Designing a helical minibinder against an Actinomycetes PAP2 family phosphatase

The binder covered a largely nonpolar stretch of helical surface on a PAP2 family phosphatase from Actinomycetes. Leucine, alanine and glycine lined the middle of this surface, with arginines at both ends and loops along its edge. All structures and binding effects described here were predicted, not measured.

Target sequence: MTQRNTPAAEVAVLSRVQGAIGHPTAVAAARGLSLFGEHAAGWAGLGLLGAAVDRRRRRDWLLATGGVLAAHAASIAVKRVVRRPRPQDPSVKVLVGTPSKLSFPSSHATSTTAAAVLYGGLTGKPLVPALVPPMLLSRVVLGVHYPTDVLAGSALGGLLGALLRRRLGRK

Starting binder, two helices joined by a loop: DDDDDDDVELRLYLKLLAAFLRVLRAYLNNPDGGDDPDFKAAVADFFAVQKEIAEEAEEAAEE

Predicted structure:
């Protein structure tokens, strides 16, 4: 018997998190974050808003927005190679629809982490600790990703965001 | 694997990306453009596309 598809430990984490904090208010908040982060659309929208209102740094905001979209594309590409199915265990409730059946890595985690790094660089605010934990937790609360999906997605988005932020910060 | 959902994910992402590239093109045509009507129109179009994608994603999720 292999654990290729559904490690018992990760399923237990999902079930425990849902039992501990899966009450209606938390689920509603998680659904809002899920909608905002879908296809990286909310993060791209915020980047374009920055470009529209911050004329002095308009180019930087557009490049950061492009970086977020590139990180999201990378997550889609990895999904197509890995093709991990999402959680499908009776102990885990699935509380939102998803645009894809592919679980690894979490695209929400990837684009949110990339946005936090890139927009954090432009705003000077600590966006990684403010945005990344709530988004990652939302995927687990909604039952649509394993913990490893969201951690890997965040690592991917963080790496890509940091690399691009270094390039933007040079001049 | 006849996973049409994977194709929908890519199609919707590419639709959003195309709208962003139109914004980028408008910017590059007039980088000084604080009041550039083409840039403003491209940004407005992006947000209209974003709304359409959100509505399509919600409808797909309710099936």
């Amino acid at each position: 018997m292999t654990q290729r598809n559904t490690p018992a430990a990760e399923v237990a984490v999902l079930s425990r998190v849902q039992g501990a904090i899966g009450h209606p208010t938390a689920v509603a908040a998680a659904r809002g974050l899920s909608l905002f982060g879908e296809h990286a659309a909310g993060w791209a929208g915020l980047g374009l808003l920055g470009a529209a209102v911050d004329r002095r740094r308009r180019r930087d905001w557009l490049l950061a927005t492009g970086g977020v979209l590139a990180a999201h594309a990378a997550s889609i590409a990895v999904k197509r190679v890995v093709r991990r199915p999402r959680p499908q265990d009776p102990s885990v409730k699935v509380l939102v629809g998803t645009p894809s059946k592919l679980s690894f890595p979490s695209s929400h985690a990837t684009s949110t982490t990339a946005a936090a790094v890139l927009y954090g660089g432009l705003t000077g605010k600590p966006l990684v600790p403010a945005l990344v934990p709530p988004m990652l937790l939302s995927r687990v609360v909604l039952g649509v990703h394993y913990p490893t999906d969201v951690l890997a997605g965040s690592a991917l988005g963080g790496l890509l965001g940091a690399l691009l932020r270094r390039r933007l910060g040079r001049k | 694997d006849d996973d049409d959902d994977d194709d929908v994910e890519l199609r919707l992402y590419l639709k959003l990306l195309a709208a962003f590239l139109r914004v980028l093109r408008a910017y590059l045509n007039n980088p000084d453009g604080g009041d550039d009507p083409d840039f403003k129109a491209a940004v407005a179009d992006f947000f209209a596309v974003q709304k359409e994608i959100a509505e399509e994603a919600e409808e797909a999720a309710e099936e």

A script chose the mutations. Each variant was built on and compared with the parent sequence, meaning the best design up to that point.

D1A, F20E and Q50L together made the binder far less likely to bind, by the model, and it could not be placed reliably. Binder F20 had rested among target L48, L62, T65, G66 and L69, a greasy patch where burying a charge would probably be costly. Q50L also removed a group that hydrogen-bonded to the backbone of target A41.

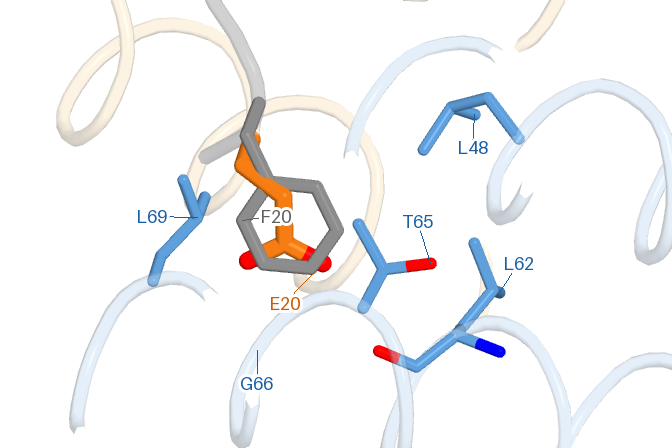
F20E beside target L48, L62, T65, G66 and L69, with the old side chain gray, the new one orange and target residues blue. Dashes in these pictures mark polar contacts in a single prediction; the description keeps to bonds found in a majority of the models.

With D1W, Y27M and Q50L, predicted affinity fell sharply, and no dependable complex emerged. Binder Y27 had lain against target R58, R59 and L62. Methionine lacks the flat ring that suits arginine side chains, though the change at binder Q50 could also have mattered.

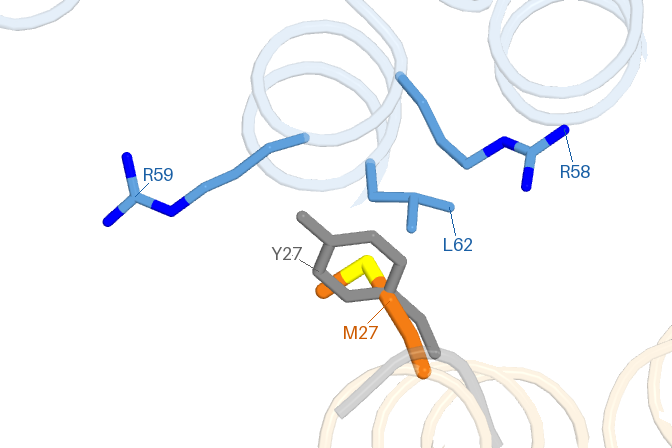
Y27M with target R58, R59 and L62.

A variant carrying D1T, Y13I and G33L was predicted to bind much more weakly, its position left uncertain. Binder Y13 had spanned target L69, H72, A73 and I76, which a shorter, branched isoleucine might not manage. G33L may also have strained the binder's loop.

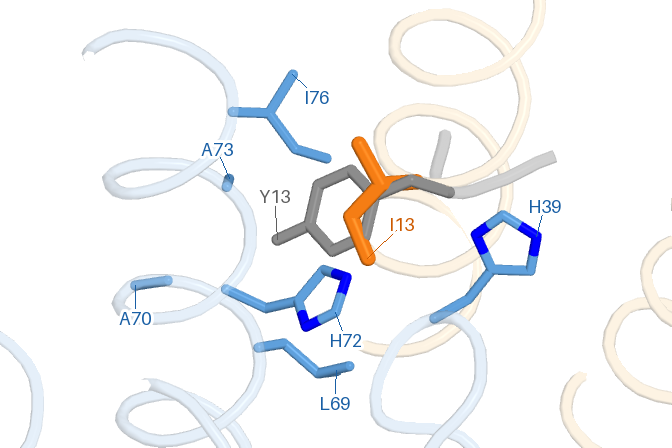
Y13I with target L69, H72, A73 and I76.

L10Y, D32Y and F47S reduced predicted binding. Binder Y10 leaned on target R80, which leucine had only grazed, while Y32 found no steady partner. Serine gave up the contact of binder F47 with target G45, plausibly leaving nonpolar surface uncovered, and the salt bridge from binder E9 to target K79 disappeared.

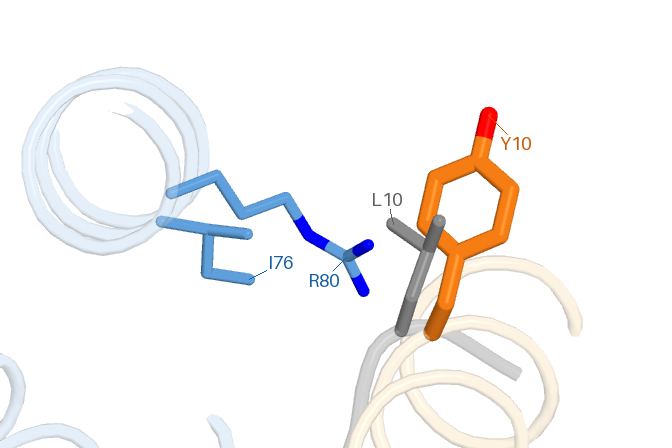
L10Y with target I76 and R80.

Predicted binding was essentially unchanged by D5G, D6E and Y13H. Binder H13 covered the same target residues as tyrosine and hydrogen-bonded to the backbones of H39 and L69, suggesting that a smaller ring could serve. Binder E6 kept the aspartate's contacts, while G5 lost the salt bridge to target K101.

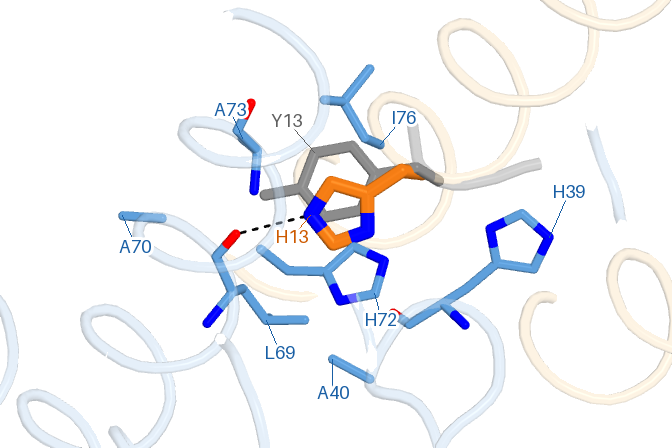
Y13H with target H39, L69, H72, A73 and I76.

The combination of D3I, E9R and F20M was far less likely to bind, by the model, and yielded no trustworthy placement. Binder E9 had paired with target K79, so arginine may have brought repulsion. Methionine kept binder position 20 nonpolar but lacked the broad, rigid ring.

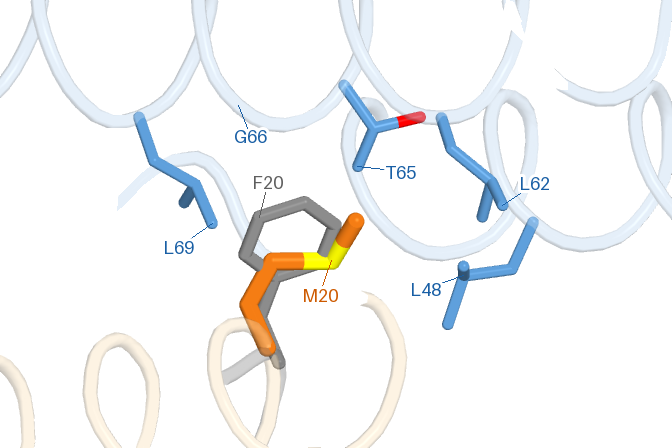
F20M with target L48, L62, T65, G66 and L69.

Predicted affinity decreased with D6Q, F39Q and Q50F. Binder Q6 retained a backbone hydrogen bond to target R80 but lost the salt bridge to R83 and the contact with L102. Binder Q39 hydrogen-bonded to target R58 instead of lying against it, and F50 touched target A41 and G42 without the former hydrogen bond. The lost charge was one plausible cause.

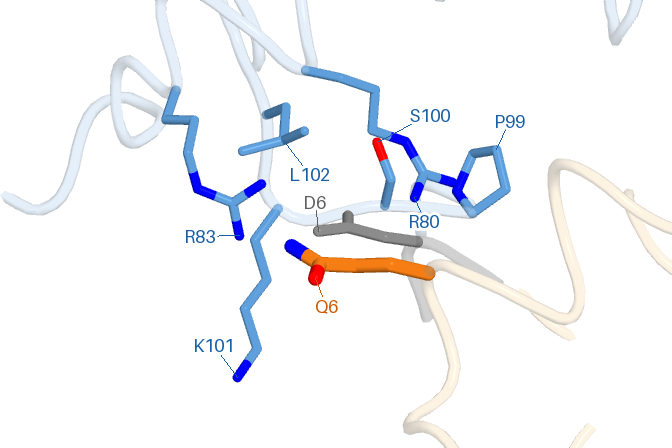
D6Q with target R80, R83 and L102.

D1L, D3E and F20E greatly reduced predicted binding, leaving the complex unresolved. Binder D1 and D3 had made little or no contact, so the likeliest explanation was again a carboxylate facing the target's leucines.

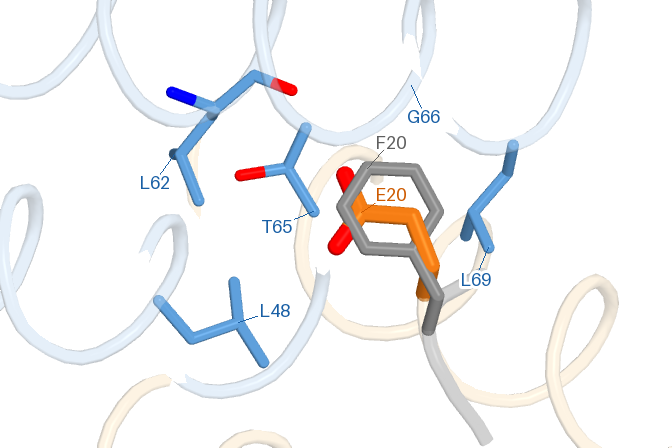
F20E with target L48, L62, T65, G66 and L69.

After L10W, L12Y and G33Q, predicted affinity stayed about level. Binder W10 settled against target I76 and R80, Y12 took over the leucine's contact with target H39, and Q33 preserved the backbone hydrogen bond to target R58. These positions apparently had room for larger side chains, without a net benefit.

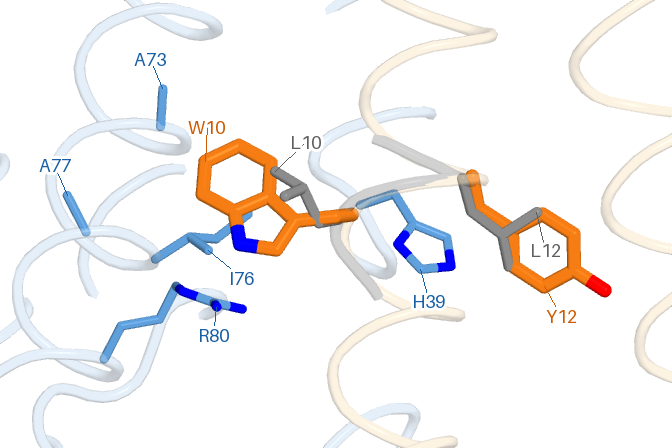
L10W and L12Y with target H39, I76 and R80.

D6E, F20Y and D36E improved predicted binding. Binder Y20 stayed in the nonpolar patch and added hydrogen bonds to the backbones of target L62 and G66, so its hydroxyl had polar partners there. Binder E36, longer than the aspartate, reached target R55 and R58 to form salt bridges, and E6 kept the existing contacts. The gain could not be assigned to one mutation, and all three were carried into the new parent sequence.

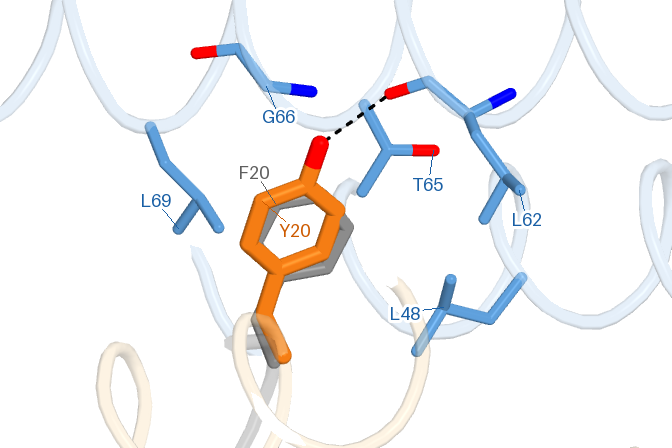
F20Y with target L48, L62, T65, G66 and L69.

E6D, Y13F and E36D left predicted binding about where it was. Binder F13 kept the ring contacts without the hydrogen bond to target L69, D6 still paired with target R83, and D36 lost its salt bridges. This hinted that the hydroxyl at position 13 was dispensable and that Y20 mattered most in the preceding gain, although no variant tested Y20 alone.

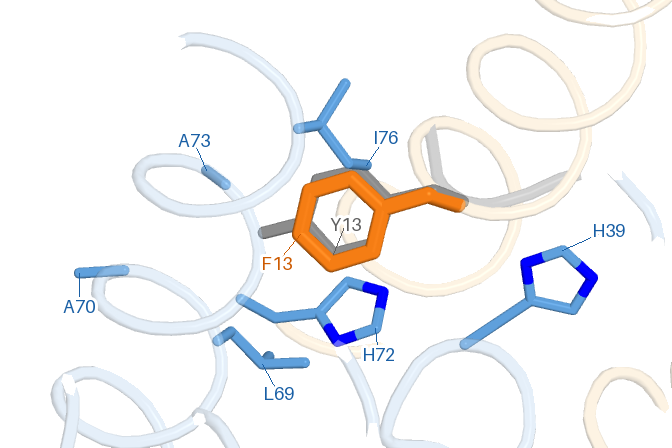
Y13F with target L69, H72, A73 and I76.

The variant with D7E, L16I and A54M was predicted to bind more tightly. Binder E7 formed a salt bridge with target R80, which aspartate had hardly reached. Binder M54 extended to target F36 and A41, where alanine had made no steady contact, and I16 stayed against A41. Binder E6 shifted from target R83 toward S100 and K101, and E9 lost its pairing with target K79. Longer reach at positions 7 and 54 may have supplied the gain, and this variant became the parent sequence.

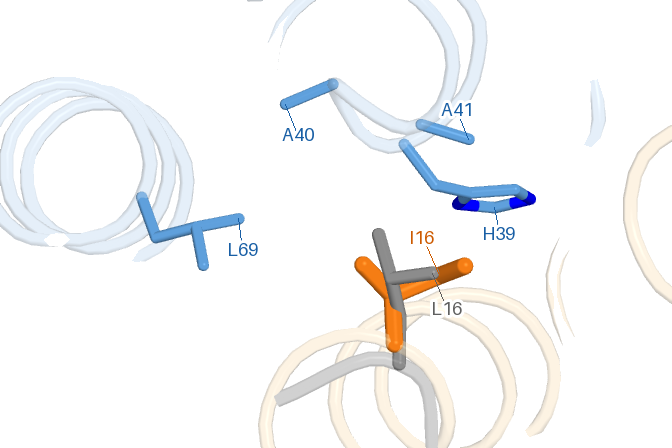
L16I with target H39, A41 and L69.

D2Y, E9V and Y27Q lowered predicted affinity. The binder adopted a different pose, with its Y2 at target R55, V9 at R58 and Q27 at I76, roughly reversing the first helix. Losing the contacts of binder E9 with target P99 and S100, and of Y27 with target R58, R59 and L62, may have undermined the original orientation.

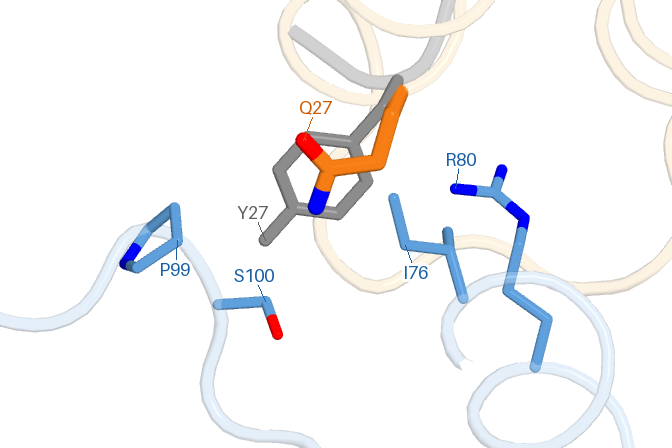
Y27Q with target I76, R80, P99 and S100, the old binder laid onto the new pose.

With E9Y, F39E and A61V, the design was less likely to bind, by the model. Binder Y9 added contacts with target H39, I76 and S107. However, E39 scarcely met target R58, whereas phenylalanine had covered both A51 and R58, and binder E36 lost its salt bridge. Binder V61 touched target V96 but gave up a backbone hydrogen bond to G97. The losses apparently outweighed the additions.

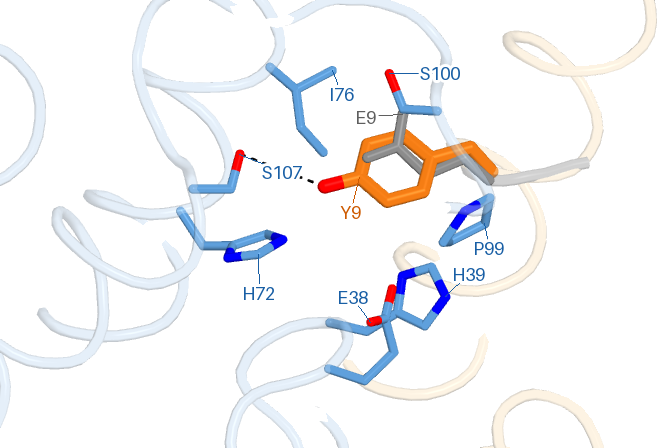
E9Y with target H39, I76, P99, S100 and S107.

Y20E, F47L and A60L caused a large drop in predicted affinity, with no credible binding arrangement. Glutamate again replaced the ring in the nonpolar patch, the probable main problem. F47L also shrank a binder side chain that had covered target G45 and L49.

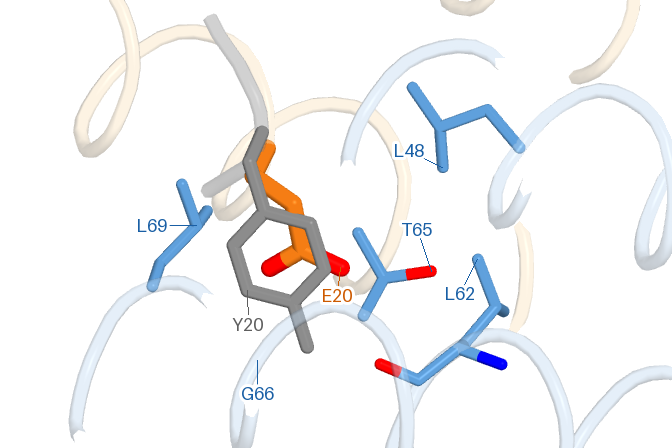
Y20E with target L48, L62, T65, G66 and L69.

Predicted binding was much reduced by D32N, I53L and E58Y. Binder L53 lost the isoleucine's contact with target H39, Y58 only brushed target L35, and N32 had no steady partner. Binder E36, K40 and Q50 also lost contacts, suggesting a disturbed second helix, but this did not clearly explain so large a drop.

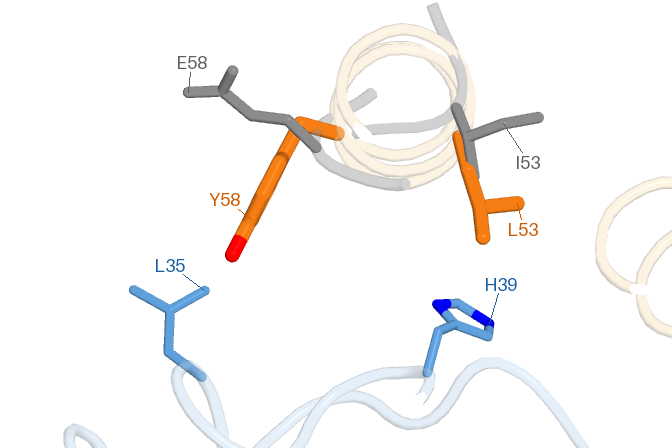
E58Y and I53L with target L35 and H39, the old binder laid onto the new pose.

E6Q, E36Y and F39Q gave a variant predicted to bind far more weakly. Binder Q6 lost the hydrogen bonds to target S100 and K101, Y36 could not replace the salt bridge to target R58, and Q39 surrendered most of the phenylalanine's contact. Weakening both ends of the interface at once may have accounted for the result.

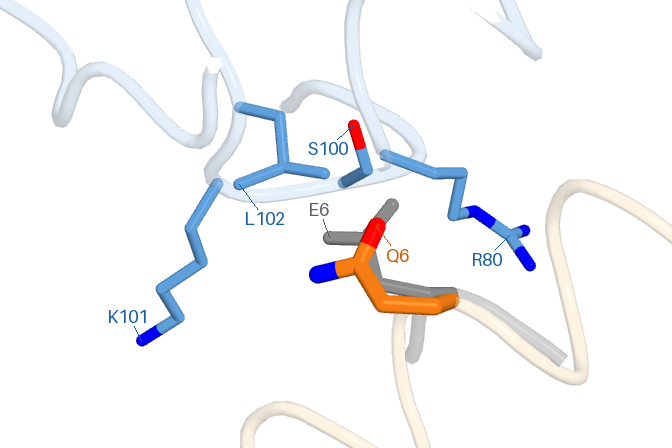
E6Q with target R80, S100, K101 and L102.

D5G, Q50Y and E62A made little difference to predicted binding. Binder Y50 lay against target A41 and G42 without the glutamine's hydrogen bond, which therefore seemed replaceable. Binder G5 lost the salt bridge to target K101, perhaps offset by E6 pairing with target R80 and R83 and E9 with K79. Position 62 stayed out of contact.

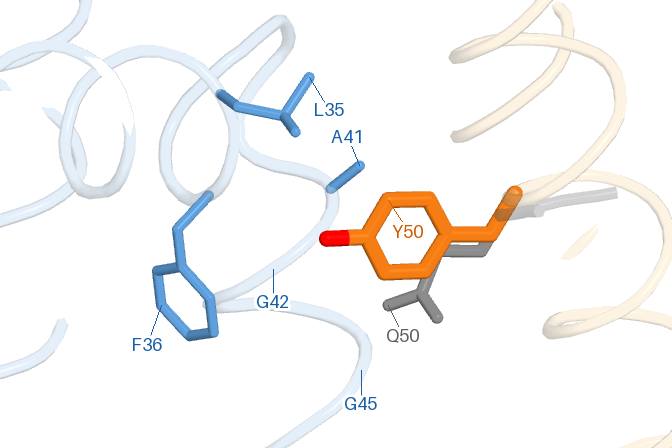
Q50Y with target A41 and G42.

Y20P, Q50E and A60S made binding far less likely, by the model, and the binder had no reliable position. Proline removed the ring from the target's leucine patch and probably distorted the binder's first helix. Q50E additionally put a charge where glutamine had met target A41.

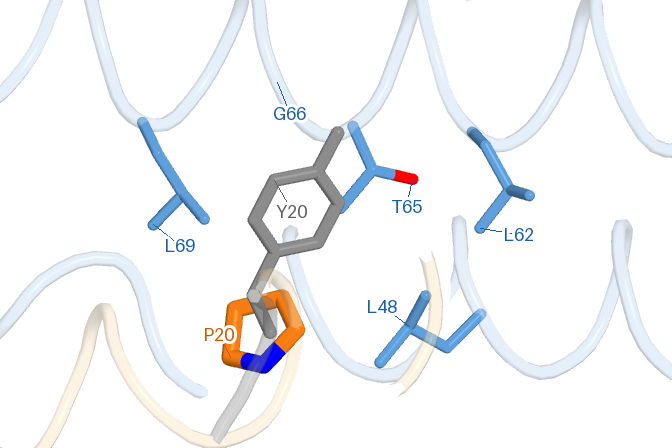
Y20P with target L48, L62, T65, G66 and L69, the variant laid onto the earlier design's pose.

The best design overall carried D6E, D7E, L16I, F20Y, D36E and A54M. It was predicted to bind more tightly than the starting binder, and its interface was modelled with confidence.

Final sequence: DDDDDEEVELRLYLKILAAYLRVLRAYLNNPDGGDEPDFKAAVADFFAVQKEIMEEAEEAAEE

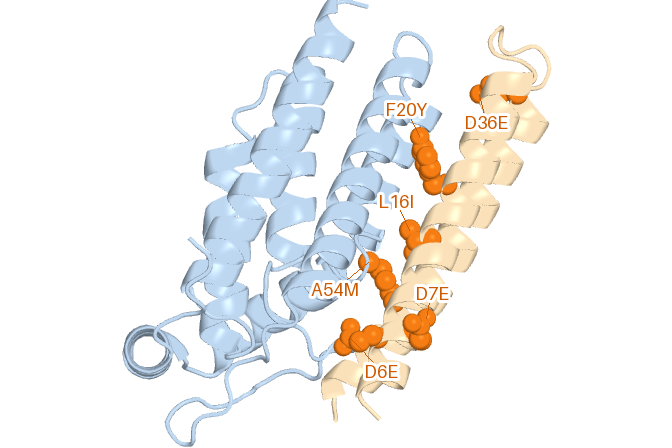
The final complex, with the target pale blue, the binder pale orange and side chains that differ from the start as orange spheres.

Because mutations always came in groups, preferences at single positions remained inferences. The predictions favored an aromatic ring at binder position 20 against target L48, L62, T65, G66 and L69, preferably tyrosine, which could also hydrogen-bond to the backbone. Position 13 suited tyrosine, phenylalanine or histidine over target L69, H72, A73 and I76. Binder Y27 and F39 near target R58, and F47 over G45 and L49, were best kept aromatic. Methionine at position 54 usefully reached target F36 and A41, while position 50 accepted glutamine or tyrosine.

Around this core, the predictions favored acidic binder residues near the target's basic ends: aspartate or glutamate at position 6 and glutamate at 7 near R80, with a weaker case for glutamate at 36 near R58. They argued against a charge, methionine or proline at position 20, isoleucine at 13, glutamine at 6, and replacing E9 or the aromatic residues at 27, 39 and 47.